# Side-chain requirements of a minibinder against a laminin IV type A domain-containing protein

The target was a laminin IV type A domain-containing protein from Acidobacteriota, possibly represented here by a single domain. Its binding site combined strands and loops bearing acidic, basic and nonpolar side chains.

Target sequence: MPPTRSTAIAAGVLACLLGGRAPLRSQERTLIAHDFEGPTHGWLVSGDTGAAEPQVHASDGHPGGYISYADEALGETWYFRAPDCVLRALSAAEHGTLSYNLKQSADVVGIVEDDVVIVGPAGRLSFRFPTSPGTTWTPFSVTLAAGSGWRWNWNRPASEEQIHSVLANPTSLEIRGEYHTGPDEGGLDTVVLTAGGVSPRP

Starting binder, 84 residues: GLSNDEVARRFYNYVKRQVPGFTAEDARIAREEALKESPEAPPLVAAAYYYEEAAKYLEPESREEFRKFIERFARRLYERQYGQ

Co-folded model of the target and the binder:
């Protein structure tokens, strides 16, 4: 089994498993693992001026390389925009998790904005974390399921049917990059999307 | 300041991403109505008309939050254009 950087994701391998046959992560499957060790994986930055390319860094990530964007004069809050491969994976991600890490160049100013936004013809899903990233890498994780805090079409709790409908045919997934109203730089690293685990049903 | 072509492009891109179902025809109507109110239809004027066209795709309970978001977008765009 040749290892790749995409398959060496946050699923830890302990020395006690080197010769064993026990499943390490039998209830969860990794769909996307973008470690930014070289390529951007197709991530863009979106705002009111259209799409832009993020900057690529070879070090100081979480770990290794990462991508960033320095907001110099955008009208809207800017977001990291996921590539098509992430969108295609979302239909399998129901009840799975989206996780990532963010870093900001300065302390956060309390702008109220959505942190993760997923849109499709069926509707708009949004999520807000209770915390913001600081100047050190901060992890975030959210389960793609009702009851996790997702909102539907701006200001309603999202139902399982609504989440399913958007994830079945998404047109965008965006992760918030801007947390400061002045000039700033935001970094993104270690984006992981998992499928919902297969729980034994009684 | 921003030309009306650029204001229209930015509002269309913003609303299209935020409101499923919003069309280029909706944006054209909003642009035309804003120009009737004010020359060049600057961002602070445009926001009301793009809101009105987008709101028809939103349930009543969601409209006030969207109004606040599009007004914030317009205010930031205006401040960028005129230097704060």

Structures and outcomes alike came from computational prediction, and none was confirmed by experiment.

The binder met the site mainly through helices 1 and 4. Its arginines formed salt bridges with target Asp48, Glu76, Glu113, Glu174 and Glu178, while several of its side chains lay against target Trp154. Each candidate was built from, and compared with, the best design so far, here called the template.

## 1. E59A

Binder Glu59, in a loop, formed a salt bridge with target Arg156. Replacing it with alanine left predicted binding essentially unchanged, and the template was retained. Ala59 made a backbone hydrogen bond to target Asn155 instead. The salt bridge therefore seemed dispensable, as charge pairs exposed to water often are.

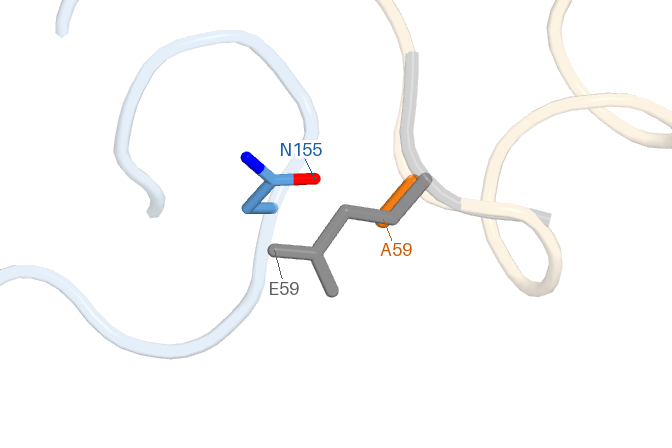
E59A near target Asn155, with the old binder laid onto the new pose, the old side chain in gray, the new one in orange and target residues in blue. Only one of the repeated predictions is pictured each time, with dashes for its possible hydrogen bonds; the discussion ignores those that don't recur across predictions.

## 2. E65D

This substitution shortened binder Glu65 in helix 4, which paired with target Arg128 and Arg151, rested on Trp154 and lay near the like-charged Asp114. Predicted binding was about the same, so the template stood. Asp65 lost the salt bridges and only grazed Trp154. Relief of the repulsion from Asp114 may have offset those losses.

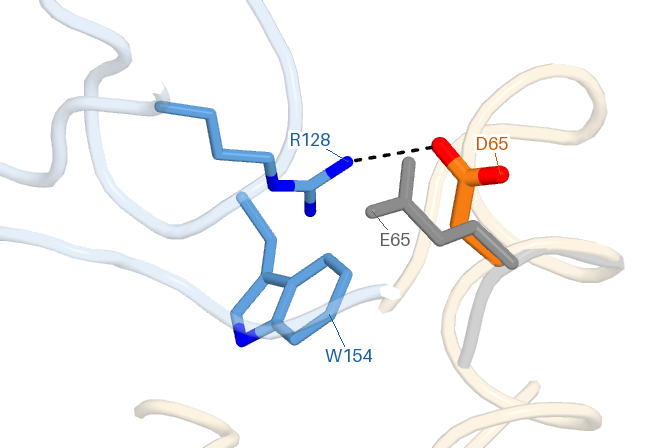
E65D beside target Arg128 and Trp154, with the old binder laid onto the new pose.

## 3. Y14F and P42D

Binder Tyr14 in helix 1 packed against target Glu76, whereas Pro42, in a loop, had no lasting contact with the target. With both replaced, predicted binding was much stronger, and the candidate became the template.

Phe14 still lay against Glu76, and Asp42 made no steady contact. Elsewhere, binder Pro20 gained packing on target Gly120 and binder Ser62 on target Asn153, while the salt bridges to target Arg156 disappeared. Removing the hydroxyl may have spared the cost of burying a polar group, or Asp42 may have altered the binder's loop. Neither substitution was tested alone, so the gain could not be assigned.

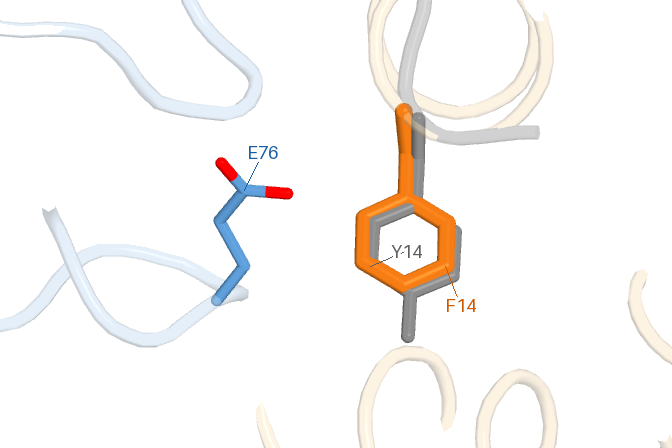
Y14F beside target Glu76.

## 4. L58F

Binder Leu58, a loop residue that by now packed on target Trp154, was changed to phenylalanine. The result was stronger predicted binding, and the substitution was carried forward. Phe58 kept the contact, and its broad, flat ring probably covered the indole better than leucine had. In helix 1, binder Arg10 also gained packing on target Thr49 and a hydrogen bond to the backbone of target Ala73.

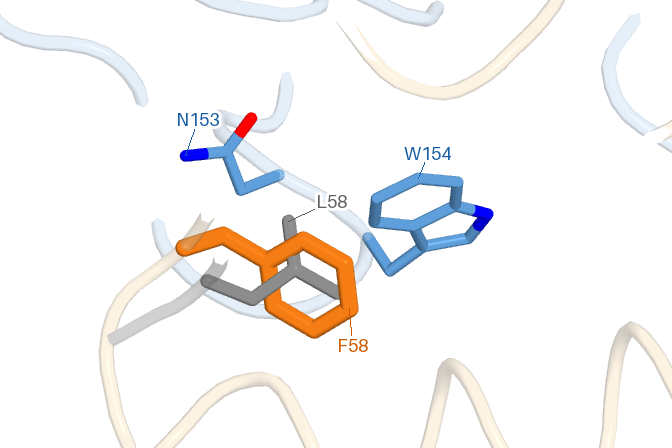
L58F beside target Asn153 and Trp154.

## 5. E59Q and F66V

In this template, binder Glu59 hydrogen-bonded to target Trp152 and Asn153, and Phe66 in helix 4 packed on target Trp154. The pair of substitutions weakened predicted binding and was discarded. Gln59 had no stable contact, while Val66 still reached Trp154. Valine offers less surface and suits helices poorly, making it a plausible cause. However, the earlier tolerance of E59A came from a template in which Glu59 had a different partner, so either change could have contributed.

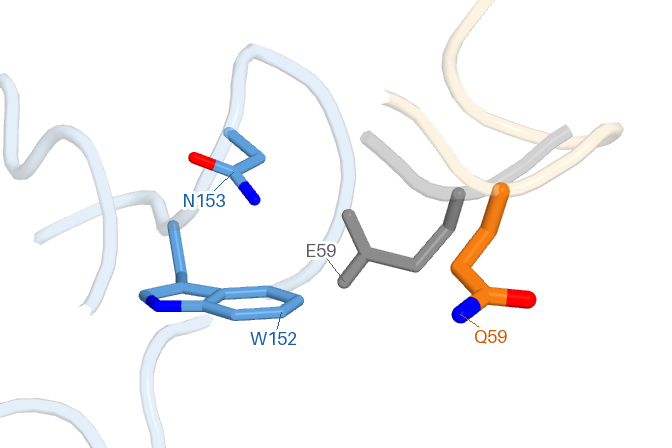
E59Q near target Trp152 and Asn153.

## 6. F14D

Aspartate replaced binder Phe14, whose ring lay against target Glu76. Predicted binding became much weaker, and the template was kept. Asp14 lost that packing and only brushed target Asp48, while binder Pro20 lost contact with target Gly120 and Pro121. The substitution removed a large nonpolar surface and put a negative charge near acidic target residues, both probably unfavorable.

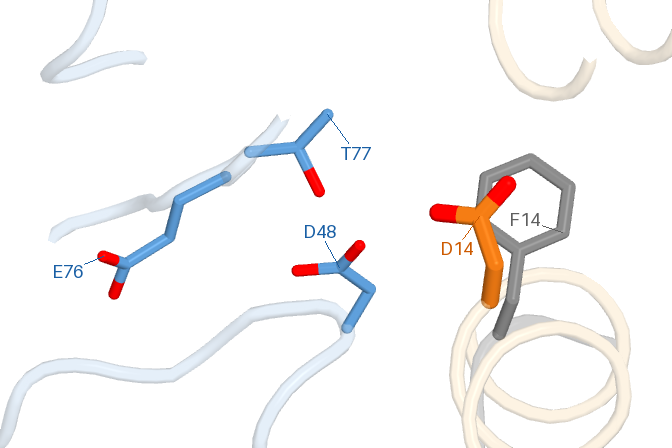
F14D near target Asp48, Glu76 and Thr77.

## 7. F69M

Binder Phe69 in helix 4, another neighbor packed against target Trp154, was exchanged for methionine. This candidate was rejected, with much weaker predicted binding. Met69 still touched Trp154, but binder Arg10 lost its contacts with target Thr49 and Ala73. Nonpolar contact alone seemed insufficient here, and a flexible chain may have seated the binder less precisely than a rigid ring.

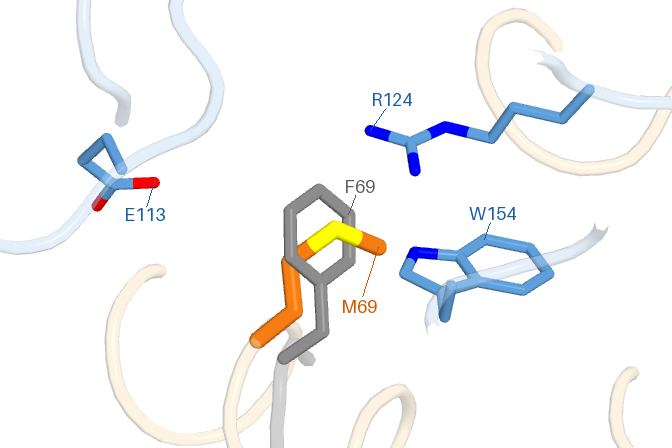
F69M among target Glu113, Arg124 and Trp154.

## 8. F14A

Binder Phe14, packed on target Glu76, was next cut back to alanine. Predicted binding was again much weaker, and Phe14 stayed. Ala14 scarcely reached target Asp48 or Glu76, and binder Arg10 and Pro20 both lost contacts. Since alanine is uncharged and favors helices, loss of the ring's packing was the likeliest explanation, and it could account for the aspartate result as well.

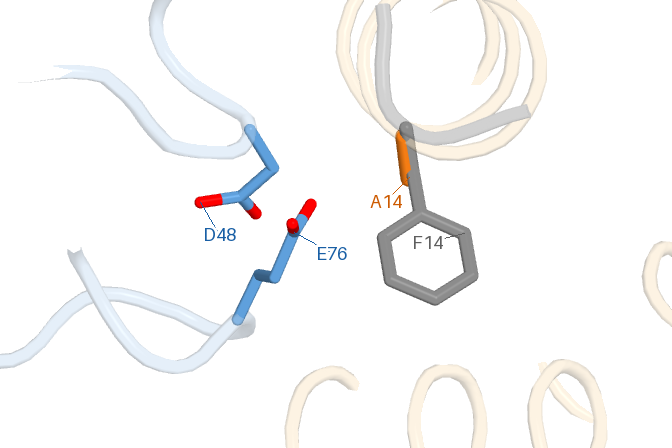
F14A near target Asp48 and Glu76.

## 9. R76S

Serine replaced binder Arg76 in helix 4. The arginine had packed on target Gly75 and Glu76, hydrogen-bonded to the Gly75 backbone and Thr77, and formed a salt bridge with Glu178. Weaker predicted binding followed, leaving the template in place. Ser76 preserved the contacts with Gly75 but none of the others, suggesting that arginine's reach and positive charge were useful on this acidic surface.

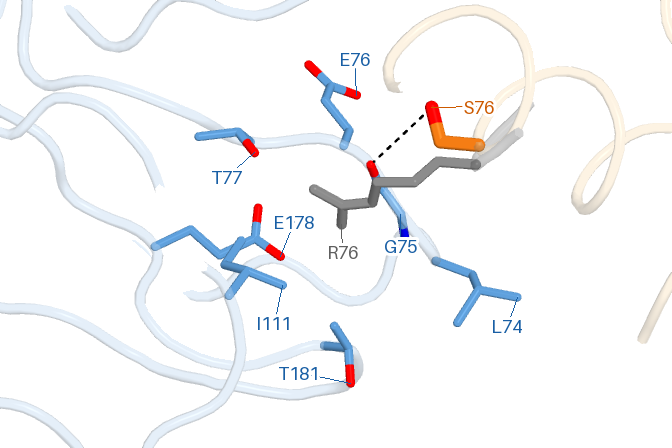
R76S near target Gly75, Glu76, Thr77 and Glu178.

## 10. P20T and R72W

Binder Pro20, in a loop, lay against target Val119, Gly120, Pro121 and Gly123. Arg72 in helix 4 paired with target Glu113 and sat near the like-charged Arg128. Changing both made predicted binding much weaker, and neither substitution was kept. The complex could not be modelled with confidence, so no new contacts could be read. Threonine may have loosened the loop, or tryptophan may have been a poor exchange for a salt bridge, but these remained conjectures.

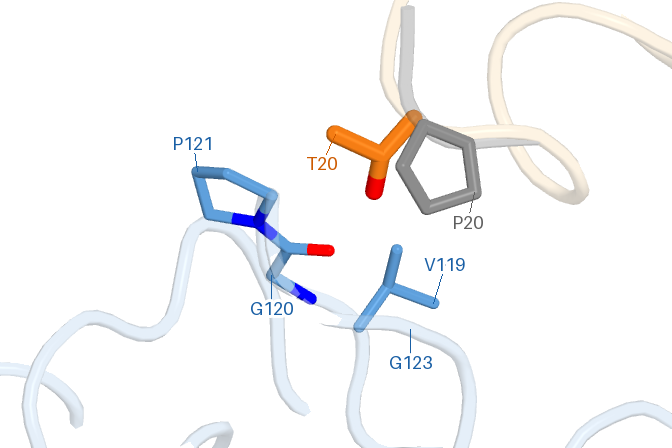
P20T near target Val119, Gly120, Pro121 and Gly123, with the variant laid onto the earlier design's pose.

## 11. F73Y

This substitution added a hydroxyl to binder Phe73 in helix 4, which packed on target Asp48, Gly75 and Glu76. Predicted binding grew stronger, and the candidate became the new template. Tyr73 remained against Asp48 and Glu76 and now hydrogen-bonded to Asp48. The gain probably arose because the hydroxyl found an acceptor while the ring kept most of its packing.

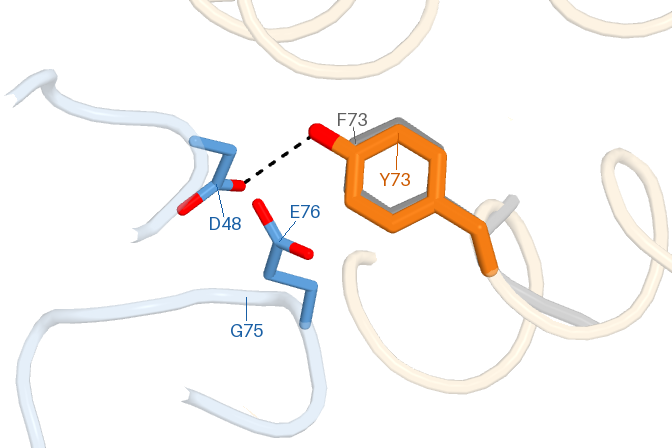
F73Y beside target Asp48, Gly75 and Glu76.

## 12. N13Y and R80Y

Binder Asn13 in helix 1 packed on target Asp48 and hydrogen-bonded to its backbone. Arg80 in helix 4 bonded to the backbone of target Leu74, rested on Gly75 and paired with Glu178. With tyrosine at both positions, predicted binding was weaker, and the template was retained. Tyr13 packed on Asp48, and Tyr80 on target Ala73 and Leu74, but their predecessors' polar interactions were gone. Ring packing apparently failed to compensate, although the two effects could not be separated.

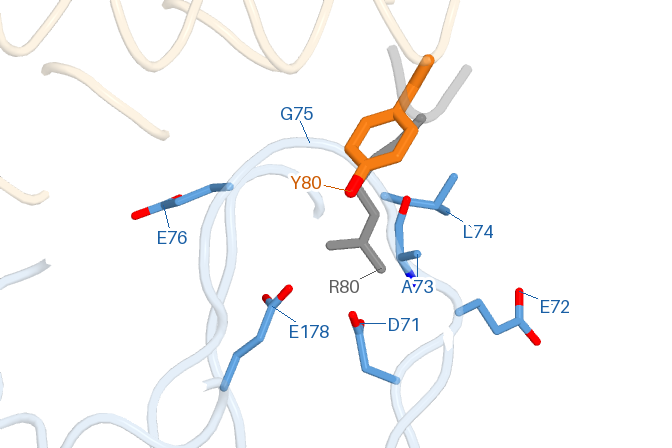
R80Y near target Ala73, Leu74, Gly75 and Glu178.

## 13. V19A

Alanine replaced binder Val19, a loop residue in only marginal contact with target Trp154. The candidate had weaker predicted binding and was set aside. Ala19 made no steady contact, binder Gln18 lost its packing on Trp154, and binder Ser62 lost its hydrogen bond to the target Asn153 backbone. Valine's own contact hardly explained the result, but it may have held its neighbors in position.

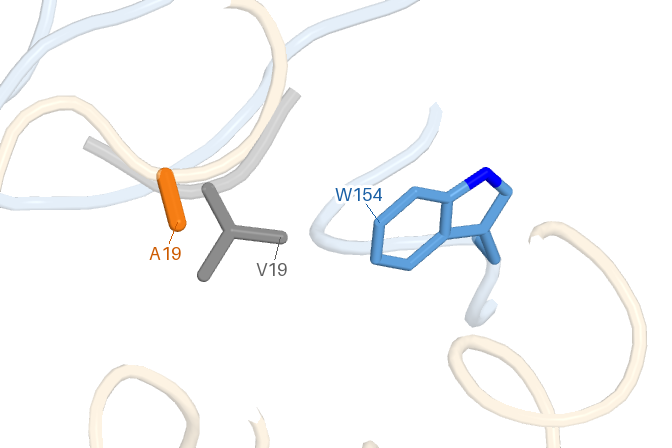
V19A near target Trp154.

## 14. F14L and F69Y

These substitutions altered binder Phe14, which packed on target Glu76, and Phe69, which packed on target Trp154. Together they gave much weaker predicted binding, so both phenylalanines were kept. Leu14 and Tyr69 maintained those contacts, and Tyr69 added a hydrogen bond to Glu76, though binder Arg10 again lost target Thr49 and Ala73. Leucine may have filled the ring's space poorly, or the hydroxyl may have disturbed a close fit. The new contacts did not settle which.

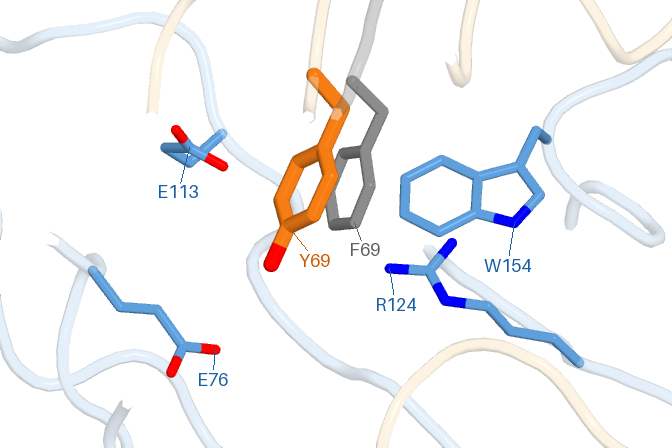
F69Y among target Glu76, Glu113, Arg124 and Trp154.

## 15. E61Q and R72E

In helix 4, binder Glu61 lightly touched target Asn155 and Arg156, while Arg72 paired with target Glu113 close to Arg128. Neutralizing the first and reversing the charge of the second left predicted binding much weaker, and the template stood. Gln61 grazed Asn155, and Glu72 packed on target Ile111 without any salt bridge. Binder Glu59 also lost its hydrogen bonds to target Trp152 and Asn153. Charge reversal near Glu113 was the more plausible cause, but it was not tested alone.

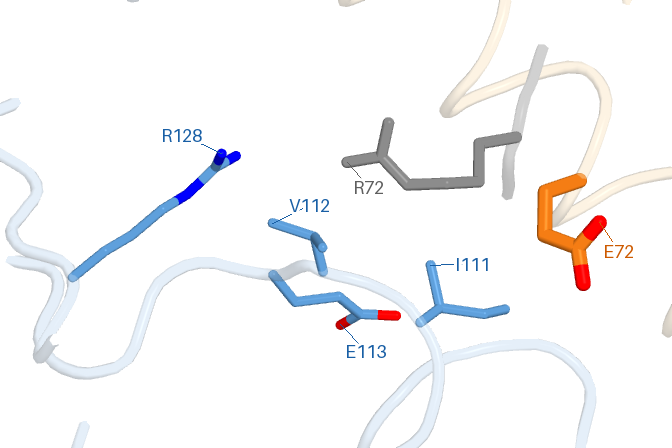
R72E among target Ile111, Val112, Glu113 and Arg128.

## The final design and what the target favored

The best design overall was candidate 11, carrying Y14F, P42D, L58F and F73Y. Its interface was modelled with confidence, and its predicted binding was much stronger than that of the starting binder.

Final sequence: GLSNDEVARRFYNFVKRQVPGFTAEDARIAREEALKESPEADPLVAAAYYYEEAAKYFEPESREEFRKFIERYARRLYERQYGQ

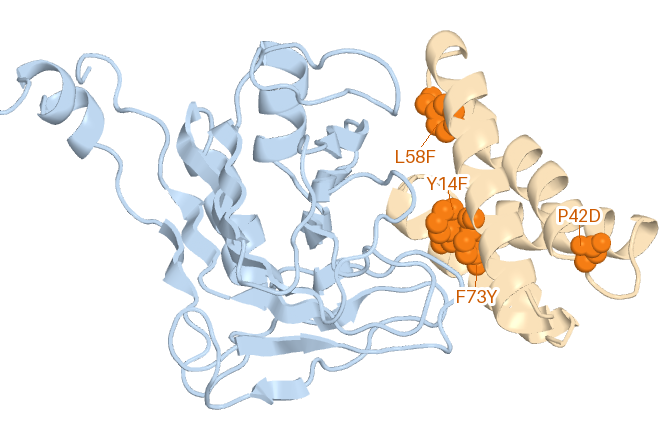
The final complex, with the target in pale blue, the binder in pale orange and side chains that differ from the start as orange spheres.

The predictions favored aromatic packing in two regions. Around target Trp154, phenylalanine was preferred to leucine at binder position 58 and to methionine at 69, with Phe66 alongside and Val19 in apparent support. Around target Asp48 and Glu76, they favored phenylalanine at binder position 14 and a hydrogen-bonding tyrosine at 73.

Long, positive side chains suited the acidic parts of the site. Binder Arg76, reaching target Thr77 and Glu178, had the most direct support. Evidence for binder Arg72, Arg80, Asn13 and Pro20 came only from paired substitutions. Binder Arg10 and Arg17 held salt bridges in the final model but were never varied. By contrast, the original salt bridges of binder Glu59 and Glu65 appeared expendable.

The predictions argued against small or acidic residues at binder position 14, a flexible chain at 69 and shortening at 19 or 76. More tentatively, they disfavored giving up the positive charge at 72 or trading the polar contacts at 13 and 80 for rings. Overall, they favored well-fitted aromatic side chains bordered by arginines that reached the target's carboxylates.